The target is a putative pre-16S rRNA nuclease from unclassified Flavobacteriales.

Target sequence: MSKVIGIDYGKKRIGIAISDIDQKIAFPLITVENNKPIEILKKIIESEKVASIVVGVPINLDGSNTDATEMCFKFHLKLKKEFPKINHFVEDERLTSKLAKRFLNQSHKKKQRGNKKNVDKISASIILENFLIGLN

Starting minibinder sequence: GITFDELKEKLIEKIRENMLEEAAEEMIEILEKLDPDDFGVDEFEDEEKMQGVLLQVVTLLMLKKELGIEIDEEDAEILKQRVREAAR

The predicted pose of the binder on its target:
């Protein structure tokens, strides 16, 4: 009976999503600037009774890594160190549903959304939803 | 089973419980526009499964709106198919 956090980690901004307490549904929660993100996550974890954190990891379709892949994985490792009593996962963004993948790819191609707060937390909820489907 | 409208009302309660107010109202606006006749379904057995699929659909619609991308017929049919599959 605990919630799961989903994270779309970016250089400038971080999208955060949260599950319901039954870990069935993912909701967009907040987008924050990437400035001391551990402080924000600590507050959410304490107030929402979080058991797990999932970080989305963008990987090329052929399996090769990008700079974004390495950055996201590095953040995942930092979270494991900062919150050792929580379960930590990565979600391979290649494993999202065909439809979610289409929409996420469209967001990356537009780049005109660099200042769109809703996009980052929505992307985090898509990542989290895909993770929750795998738990079933 | 529960009806589509009952499902929407329960999902709205969960949205308000788990999201910040401004973002919640944006999602609710999109959710309320969904019409069960567009999906060809009326009642559901697995309430939580359908709530998850509907929120995913609404989230994807919100993303397209934020990106300024029109929903084409292919995308609309894909979304409808996901709802139909969850209803079975």
């Amino acid at each position: 009976m605990s919630k799961v956090i989903g994270i779309d980690y970016g250089k400038k901004r971080i999208g955060i999503a949260i599950s319901d307490i039954d870990q069935k549904i993912a909701f967009p929660l907040i987008t924050v600037e990437n400035n001391k993100p551990i402080e924000i996550l600590k507050k959410i974890i304490e107030s929402e009774k979080v058991a797990s954190i999932v970080v989305g990891v963008p990987i090329n379709l052929d399996g090769s890594n990008t700079d974004a892949t390495e950055m996201c994985f590095k953040f995942h490792l930092k979270l494991k160190k900062e919150f050792p009593k929580i379960n930590h996962f990565v979600e391979d963004e290649r494993l999202t549903s065909k439809l979610a993948k289409r929409f996420l790819n469209q967001s990356h191609k537009k780049k005109q959304r660099g200042n769109k707060k809703n996009v980052d937390k929505i992307s985090a909820s898509i990542i989290l939803e895909n993770f929750l489907i795998g738990l079933n | 089973g529960i009806t589509f409208d009952e499902l929407k009302e329960k999902l709205i309660e969960k949205i308000r419980e788990n999201m910040l107010e401004e973002a919640a109202e944006e999602m609710i606006e999109i959710l309320e526009k969904l019409d069960p006749d567009d999906f060809g379904v009326d009642e559901f057995e697995d309430e939580e499964k359908m709530q998850g699929v509907l929120l995913q659909v609404v989230t994807l619609l919100m993303l397209k709106k934020e990106l300024g991308i029109e929903i084409d017929e292919e995308d609309a049919e894909i979304l409808k198919q996901r709802v139909r599959e969850a209803a079975r």

The structures and outcomes here come from computed predictions of the interface, not from measurements.

The first design made two substitutions in the binder's third helix, p.Leu60Met + p.Leu63Lys. Leu60 had rested against the target's Leu99, Phe103 and Ile126, and Leu63 against its Phe103, Val119 and Ile122. My read on the prediction: probably a loss in affinity, so the starting design stayed. Met60 added target Ala100, while Lys63 hydrogen-bonded to the backbone of target Phe103 and traded Val119 for Ser107. Placing a charge among hydrophobic side chains may have cost more than a hydrogen bond repaid, though neither substitution was tested alone.

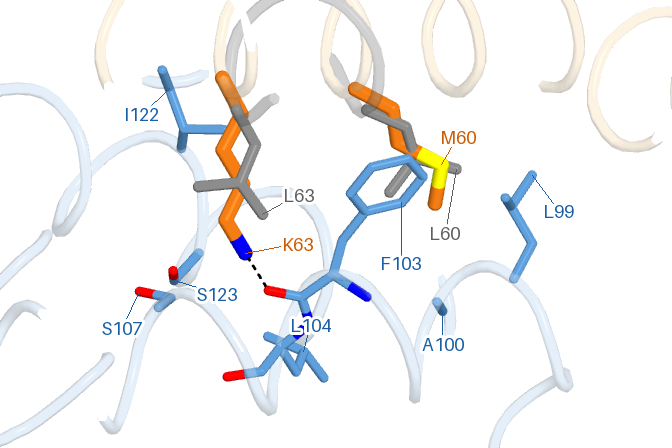
The binder's p.Leu60Met + p.Leu63Lys, with old side chains in gray, new ones in orange, and target residues including Leu99, Phe103 and Ile122 in blue. Throughout, dashed lines are the polar contacts of just the one model drawn; the discussion ignores those that don't recur across predictions.

Next came p.Lys64Ala, on the same helix, where the lysine had leaned on target Phe103. Predicted binding was better than that of the starting design, and the substitution was carried forward. Ala64 still touched Phe103, and the binder's Leu67 and Ile69 now reached that ring too, although its Leu60 lost contact with it. Binder Leu63 also picked up target Leu104. Removing a long, charged side chain plausibly let its neighbors settle around the aromatic ring.

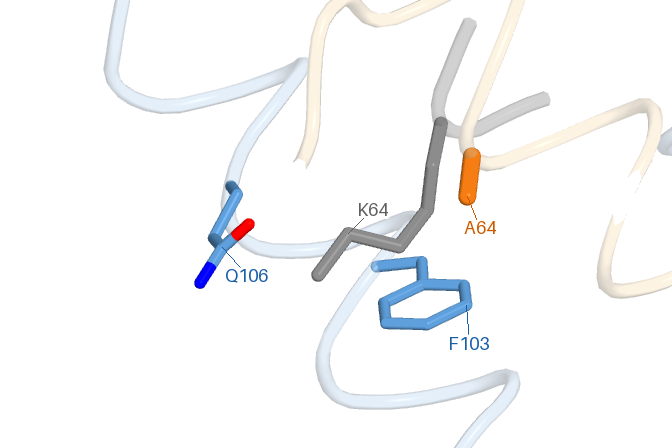
The binder's p.Lys64Ala beside target Phe103 and Gln106.

In the first helix, p.Ile15Val shortened a binder residue that sat against target Phe27. Incorporating it was predicted to reduce affinity, so isoleucine stayed. Valine still touched the ring, but the nearby hydrogen bond from binder Asn18 to target Lys3 disappeared. Valine is just one carbon smaller, which suggests that this spot is sensitive to how well it is filled.

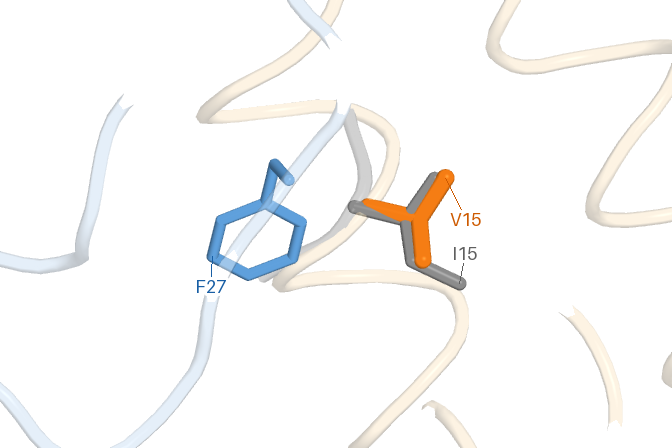
The binder's p.Ile15Val next to target Phe27.

The next design combined p.Leu20Ile + p.Gly52Lys. The binder's Leu20, in a loop, had contacted target Ile30, while its Gly52, in the third helix, only grazed target Ile25. Introduced into this binder, the pair was a predicted setback and was dropped. Ile20 kept the Ile30 contact, and Lys52 lay against target Lys24. Bringing two positive charges together could explain the result, but so could the altered branching at position 20.

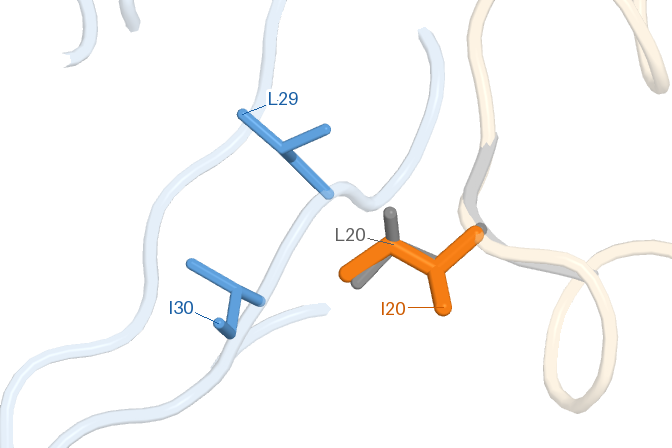
The binder's p.Leu20Ile near target Leu29 and Ile30.

Then p.Ile15Phe + p.Gln51Lys replaced the binder's isoleucine against target Phe27 and a third-helix glutamine that just brushed target Ile25. With these substitutions, the modelled binder appeared to bind far less tightly than the best design so far, and neither was kept. Phe15 still met Phe27, and Lys51 remained at the margin of Ile25, so the contacts don't explain so large a drop. A bulky ring may fit poorly at position 15, but the new charge could share the blame.

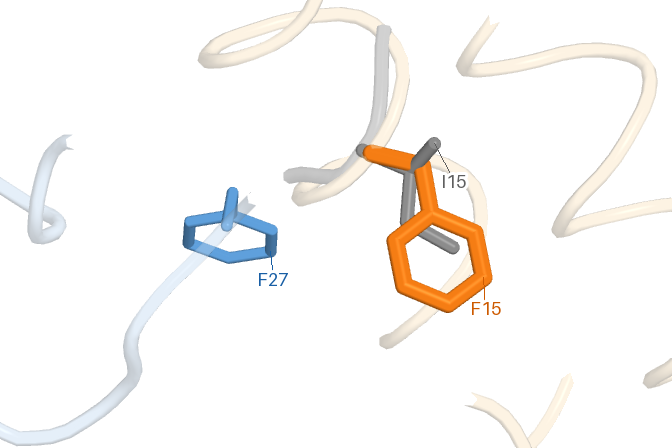
The binder's p.Ile15Phe alongside target Phe27.

Another design changed that same isoleucine against target Phe27 on its own, with p.Ile15Pro. My read on this prediction: probably weaker affinity, leaving Ile15 in place. Proline maintained the ring contact, but binder Lys14 lost its salt bridge to target Asp20, and binder Asn18 its hydrogen bond to target Lys3. Proline cannot donate a backbone hydrogen bond, so it may have distorted the helix that positions both neighbors.

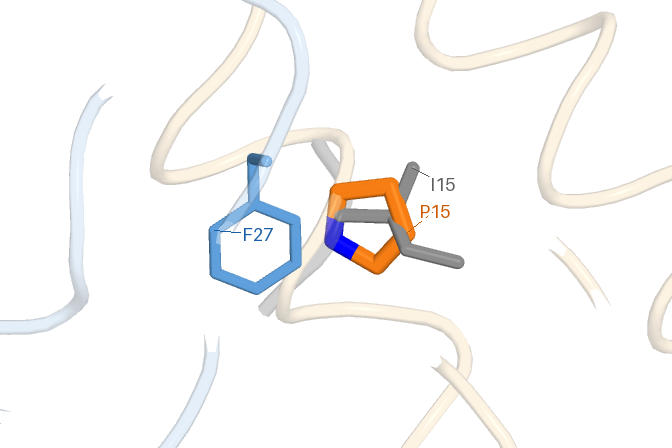
The binder's p.Ile15Pro with target Phe27.

Back in the third helix, p.Leu63Ala + p.Glu66Asp shortened two binder side chains. Leu63 had nestled among the target's Phe103, Leu104 and Ile122, and Glu66 had both touched and hydrogen-bonded to its Asn118. Computed binding was far worse than that of the best design so far, and the pair was discarded. Ala63 no longer reached Leu104, while Asp66 kept the hydrogen bond but lost the packing. An underfilled hydrophobic patch seems a likely cause, though the two effects cannot be separated.

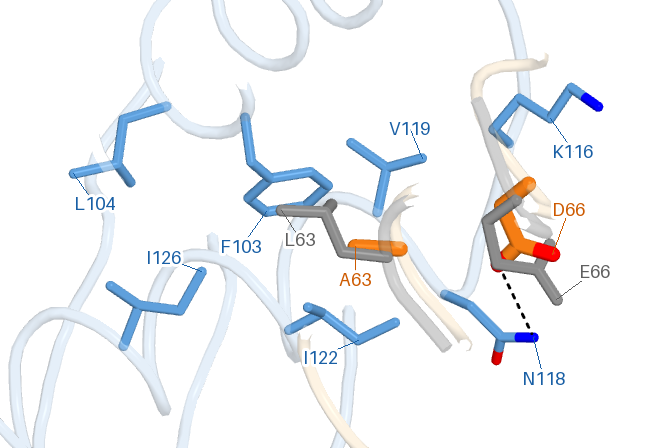
The binder's p.Leu63Ala + p.Glu66Asp among target residues including Phe103, Leu104, Asn118 and Ile122.

The substitution p.Gly52Val revisited the binder glycine that hardly reached target Ile25. Incorporating it was predicted to boost affinity, and it joined Ala64 in the best design so far. Val52 rested against target Lys24. A lysine has a long hydrocarbon stem beneath its charged tip, and valine probably offered that stem a nonpolar partner without the like charge that the earlier Lys52 had brought.

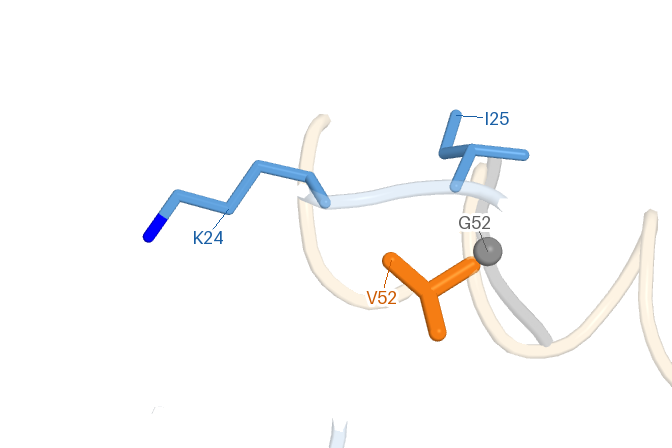
The binder's p.Gly52Val beside target Lys24 and Ile25.

Next, p.Lys14Leu + p.Glu48Ser replaced two charged binder residues. Lys14, in the first helix, had formed a salt bridge with target Asp20, and Glu48, in the third, with target Lys24. Introduced together, they were a neutral change for predicted binding and were not adopted. Both bridges vanished: Leu14 lay against target Phe27, and Ser48 scarcely met Lys24. Either the bridges contributed little, as is common near solvent, or the leucine's packing made up for them.

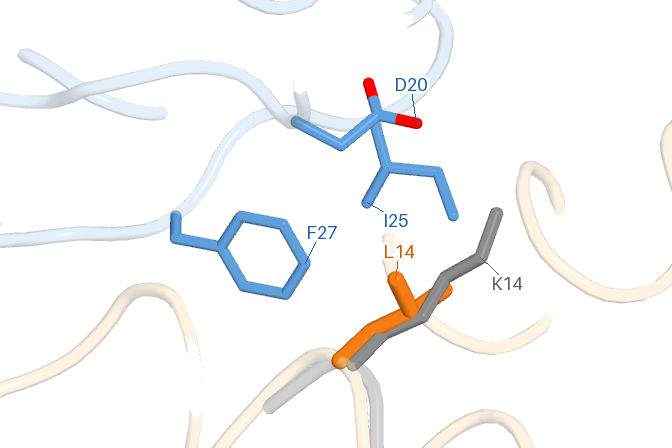
The binder's p.Lys14Leu near target Asp20, Ile25 and Phe27.

Two third-helix leucines changed in p.Leu55Met + p.Leu67Ala. Leu55 had touched the target's Ile25 and Phe27, and Leu67 its Phe103, Ser107 and Val119. With this pair, the modelled binder appeared to bind more tightly, and both substitutions were carried forward. Met55 kept the same partners, while Ala67 retained only Ser107. Meanwhile, binder Leu60 regained target Phe103 and binder Leu63 reached target Val119. A flexible methionine may have fitted better, or the small alanine may have made room for its neighbors; neither can take the credit alone.

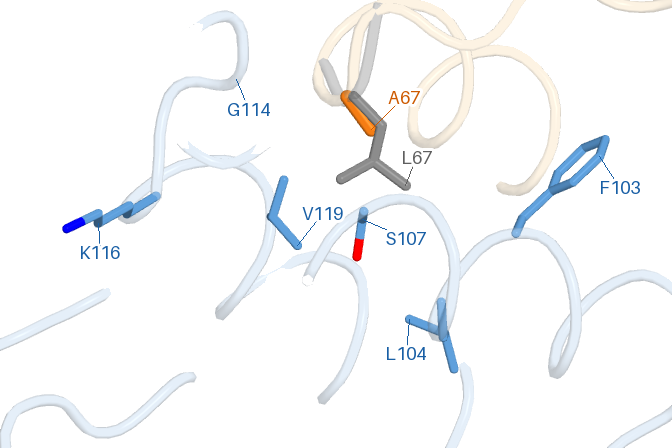
The binder's p.Leu67Ala with target residues including Phe103, Ser107 and Val119.

In the loop after the binder's first helix, p.Leu20Pro replaced the leucine touching target Ile30. My read on the prediction: probably no real difference, so leucine stayed. Pro20 contacted target Leu29 instead, and binder Leu60 slipped off target Phe103. Loops often accommodate proline more readily than helices do, and one hydrophobic contact may simply have stood in for another.

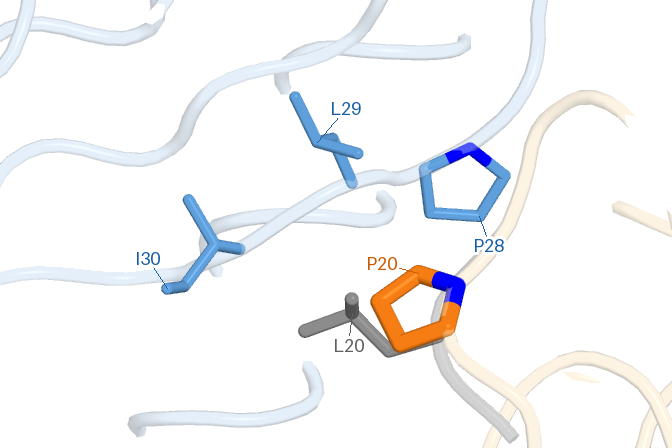
The binder's p.Leu20Pro along target Pro28, Leu29 and Ile30.

The substitution p.Ile69Leu fell in the loop after the third helix, where the binder's isoleucine met target Phe103 and Gln106. Predicted binding was on par with that of the best design so far, which remained unchanged. Leu69 kept both partners and also reached target Lys110. The similar side chains probably did much the same job, with the extra contact adding little.

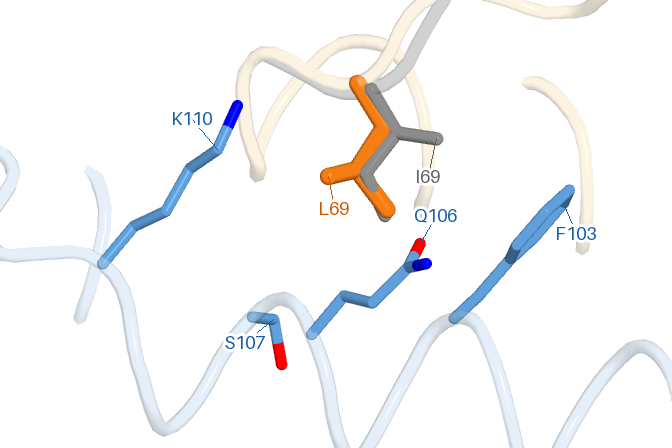
The binder's p.Ile69Leu near target Phe103, Gln106 and Lys110.

Then came p.Gln56Arg + p.Ala67Leu, both in the third helix. Binder Gln56 had rested against target Glu129, and Ala67 against target Ser107. Incorporating the pair was predicted to lower affinity, and it was set aside. Arg56 formed a salt bridge with Glu129 and touched target Ile133, while Leu67 added target Val119 and Lys110, including a backbone hydrogen bond to the latter. However, binder Leu60 lost target Phe103. That loss had also accompanied the neutral proline at position 20, so the contacts offer no clear explanation.

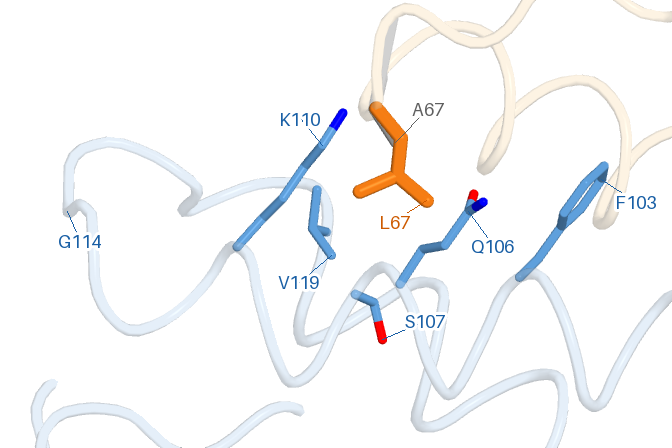
The binder's p.Ala67Leu among target residues including Ser107, Lys110 and Val119.

With p.Glu48Asp, the next design shortened the binder glutamate that lay against target Lys24 and formed a salt bridge with it. Introduced into this binder, it was a neutral change for computed binding, and Glu48 stayed. Aspartate preserved both the packing and the bridge, presumably because the flexible lysine could meet an acid of either length.

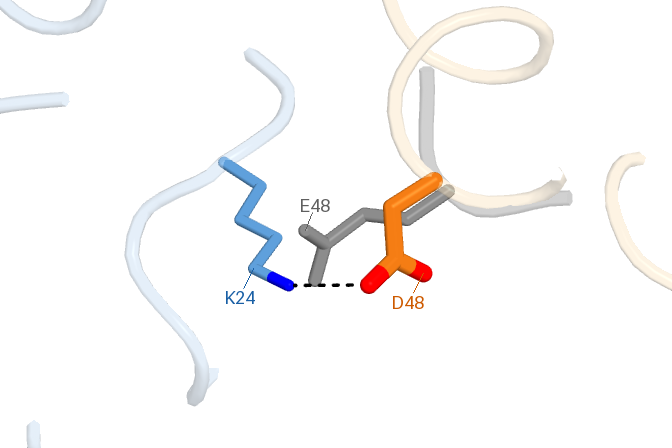
The binder's p.Glu48Asp beside target Lys24.

Leucine at position 67 came up again in p.Glu66Ala + p.Ala67Leu. Binder Glu66 had hydrogen-bonded to target Asn118 and touched both it and Ile122, while binder Ala67 met target Ser107. With these substitutions, the modelled binder appeared to bind just as tightly, and they were not kept. Ala66 still touched Asn118 and made a backbone-to-backbone hydrogen bond with target Asn115. Leu67 spread onto the target's Phe103, Leu104 and Val119, but binder Leu63 lost the latter two, and binder Leu60 lost Phe103. The larger side chain seems to have taken over surface its neighbors already covered.

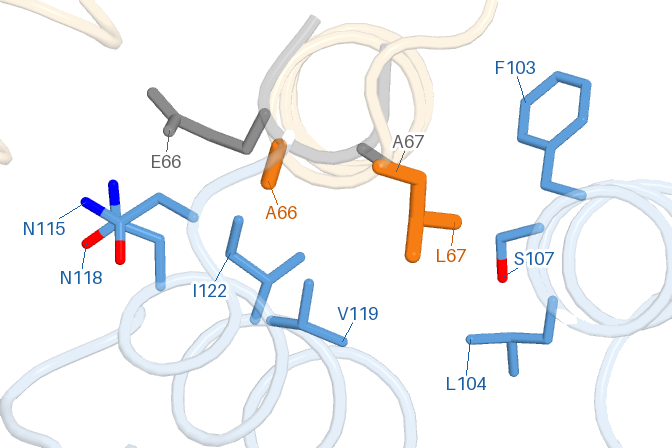
The binder's p.Glu66Ala + p.Ala67Leu with target residues including Phe103, Leu104, Asn115, Asn118 and Val119.

The substitution p.Ile69Tyr put an aromatic ring at the binder loop position touching target Phe103 and Gln106. My read on this prediction: probably no real change in affinity, so Ile69 remained. Tyr69 held both contacts and also lay against target Arg102, forming a hydrogen bond with it. Such a bond may gain little when it replaces bonds to water, and this position seemed to accept several large side chains.

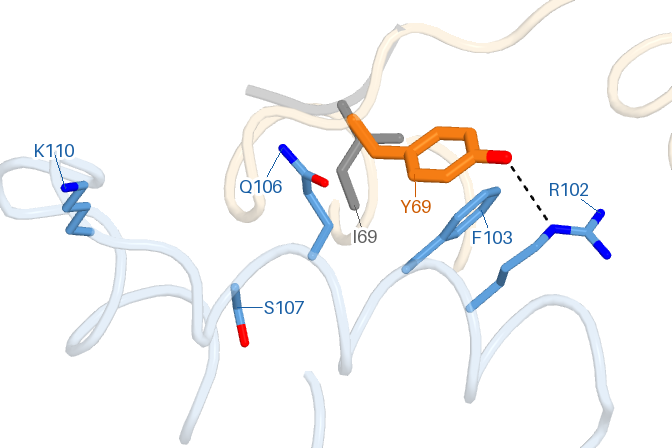
The binder's p.Ile69Tyr near target Arg102, Phe103 and Gln106.

The pair p.Met19Phe + p.Leu79Met altered separate parts of the binder. Met19, in the first loop, had lain across target Phe27 and Pro28, while Leu79, in the fourth helix, touched target Leu99. Predicted binding was far worse than that of the best design so far, and both were dropped. The new residues kept those partners, but binder Lys14 lost target Phe27 and binder Leu20 lost target Ile30. Those nearby losses hint that a rigid ring at position 19 disturbed the local fit, although Met79 cannot be cleared.

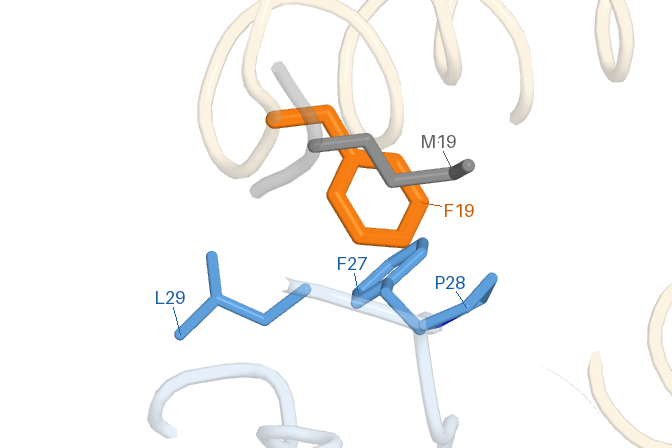
The binder's p.Met19Phe beside target Phe27, Pro28 and Leu29.

In the binder's second helix, p.Glu26Thr changed a residue that by then had no consistent contact with the target. Incorporating it was predicted to leave affinity essentially unaltered, and it was not adopted. Threonine found no lasting partner either, which probably explains the indifference.

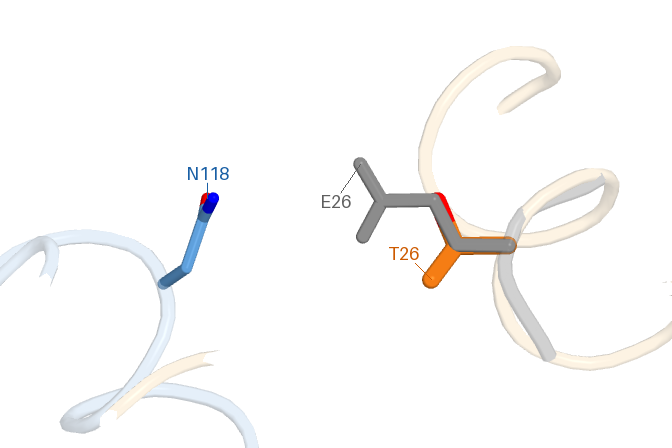
The binder's p.Glu26Thr shown with target Asn118.

The best design overall carried p.Gly52Val + p.Leu55Met + p.Lys64Ala + p.Leu67Ala. Its predicted binding was far better than that of the starting design, and its interface was modelled with confidence.

Final sequence: GITFDELKEKLIEKIRENMLEEAAEEMIEILEKLDPDDFGVDEFEDEEKMQVVLMQVVTLLMLAKEAGIEIDEEDAEILKQRVREAAR

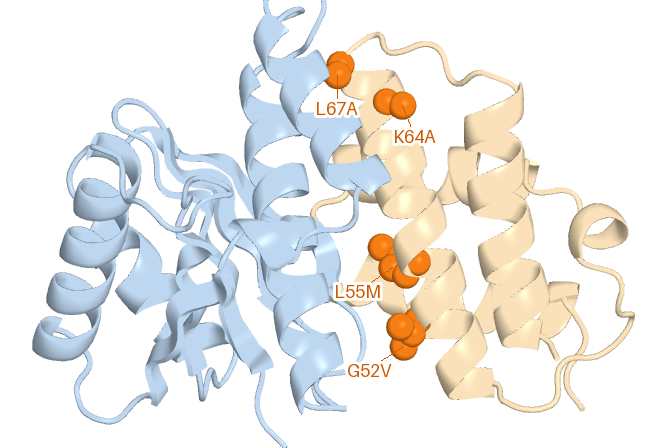
The whole final complex, with the target in pale blue, the binder in pale orange, and side chains that differ from the start as orange spheres.

For this target, the predictions favor a close, mostly nonpolar fit over two patches. Around the target's Ile25, Phe27 and Pro28, the binder's Ile15, Met19 and Met55 carry the packing, with Val52 against nearby target Lys24. Isoleucine was preferred to valine and proline at position 15, and a small hydrophobic side chain to glycine at 52. Around the target's Phe103, Val119 and Ile122, the favored arrangement has leucines at binder positions 60 and 63, flanked by alanines at 64 and 67. The evidence for Ala64 is direct, whereas Ala67 and Met55 succeeded only as a pair.

Polar contacts complete the modelled interface: binder Lys14, Asn18, Glu48, Glu66 and Asp75 pair with target Asp20, Lys3, Lys24, Asn118 and Arg102, respectively. Binder positions 20, 26, 48 and 69 tolerated single substitutions, and an extra salt bridge or hydrogen bond was no guarantee of a predicted gain. With the caution that these changes came in pairs, the predictions argue against phenylalanine at binder position 15 or 19, a lysine facing target Lys24, and charging or shrinking binder Leu63. They favor medium-sized hydrophobic side chains against the target's Phe27 and Phe103, with small neighbors near Phe103 that leave them room to settle.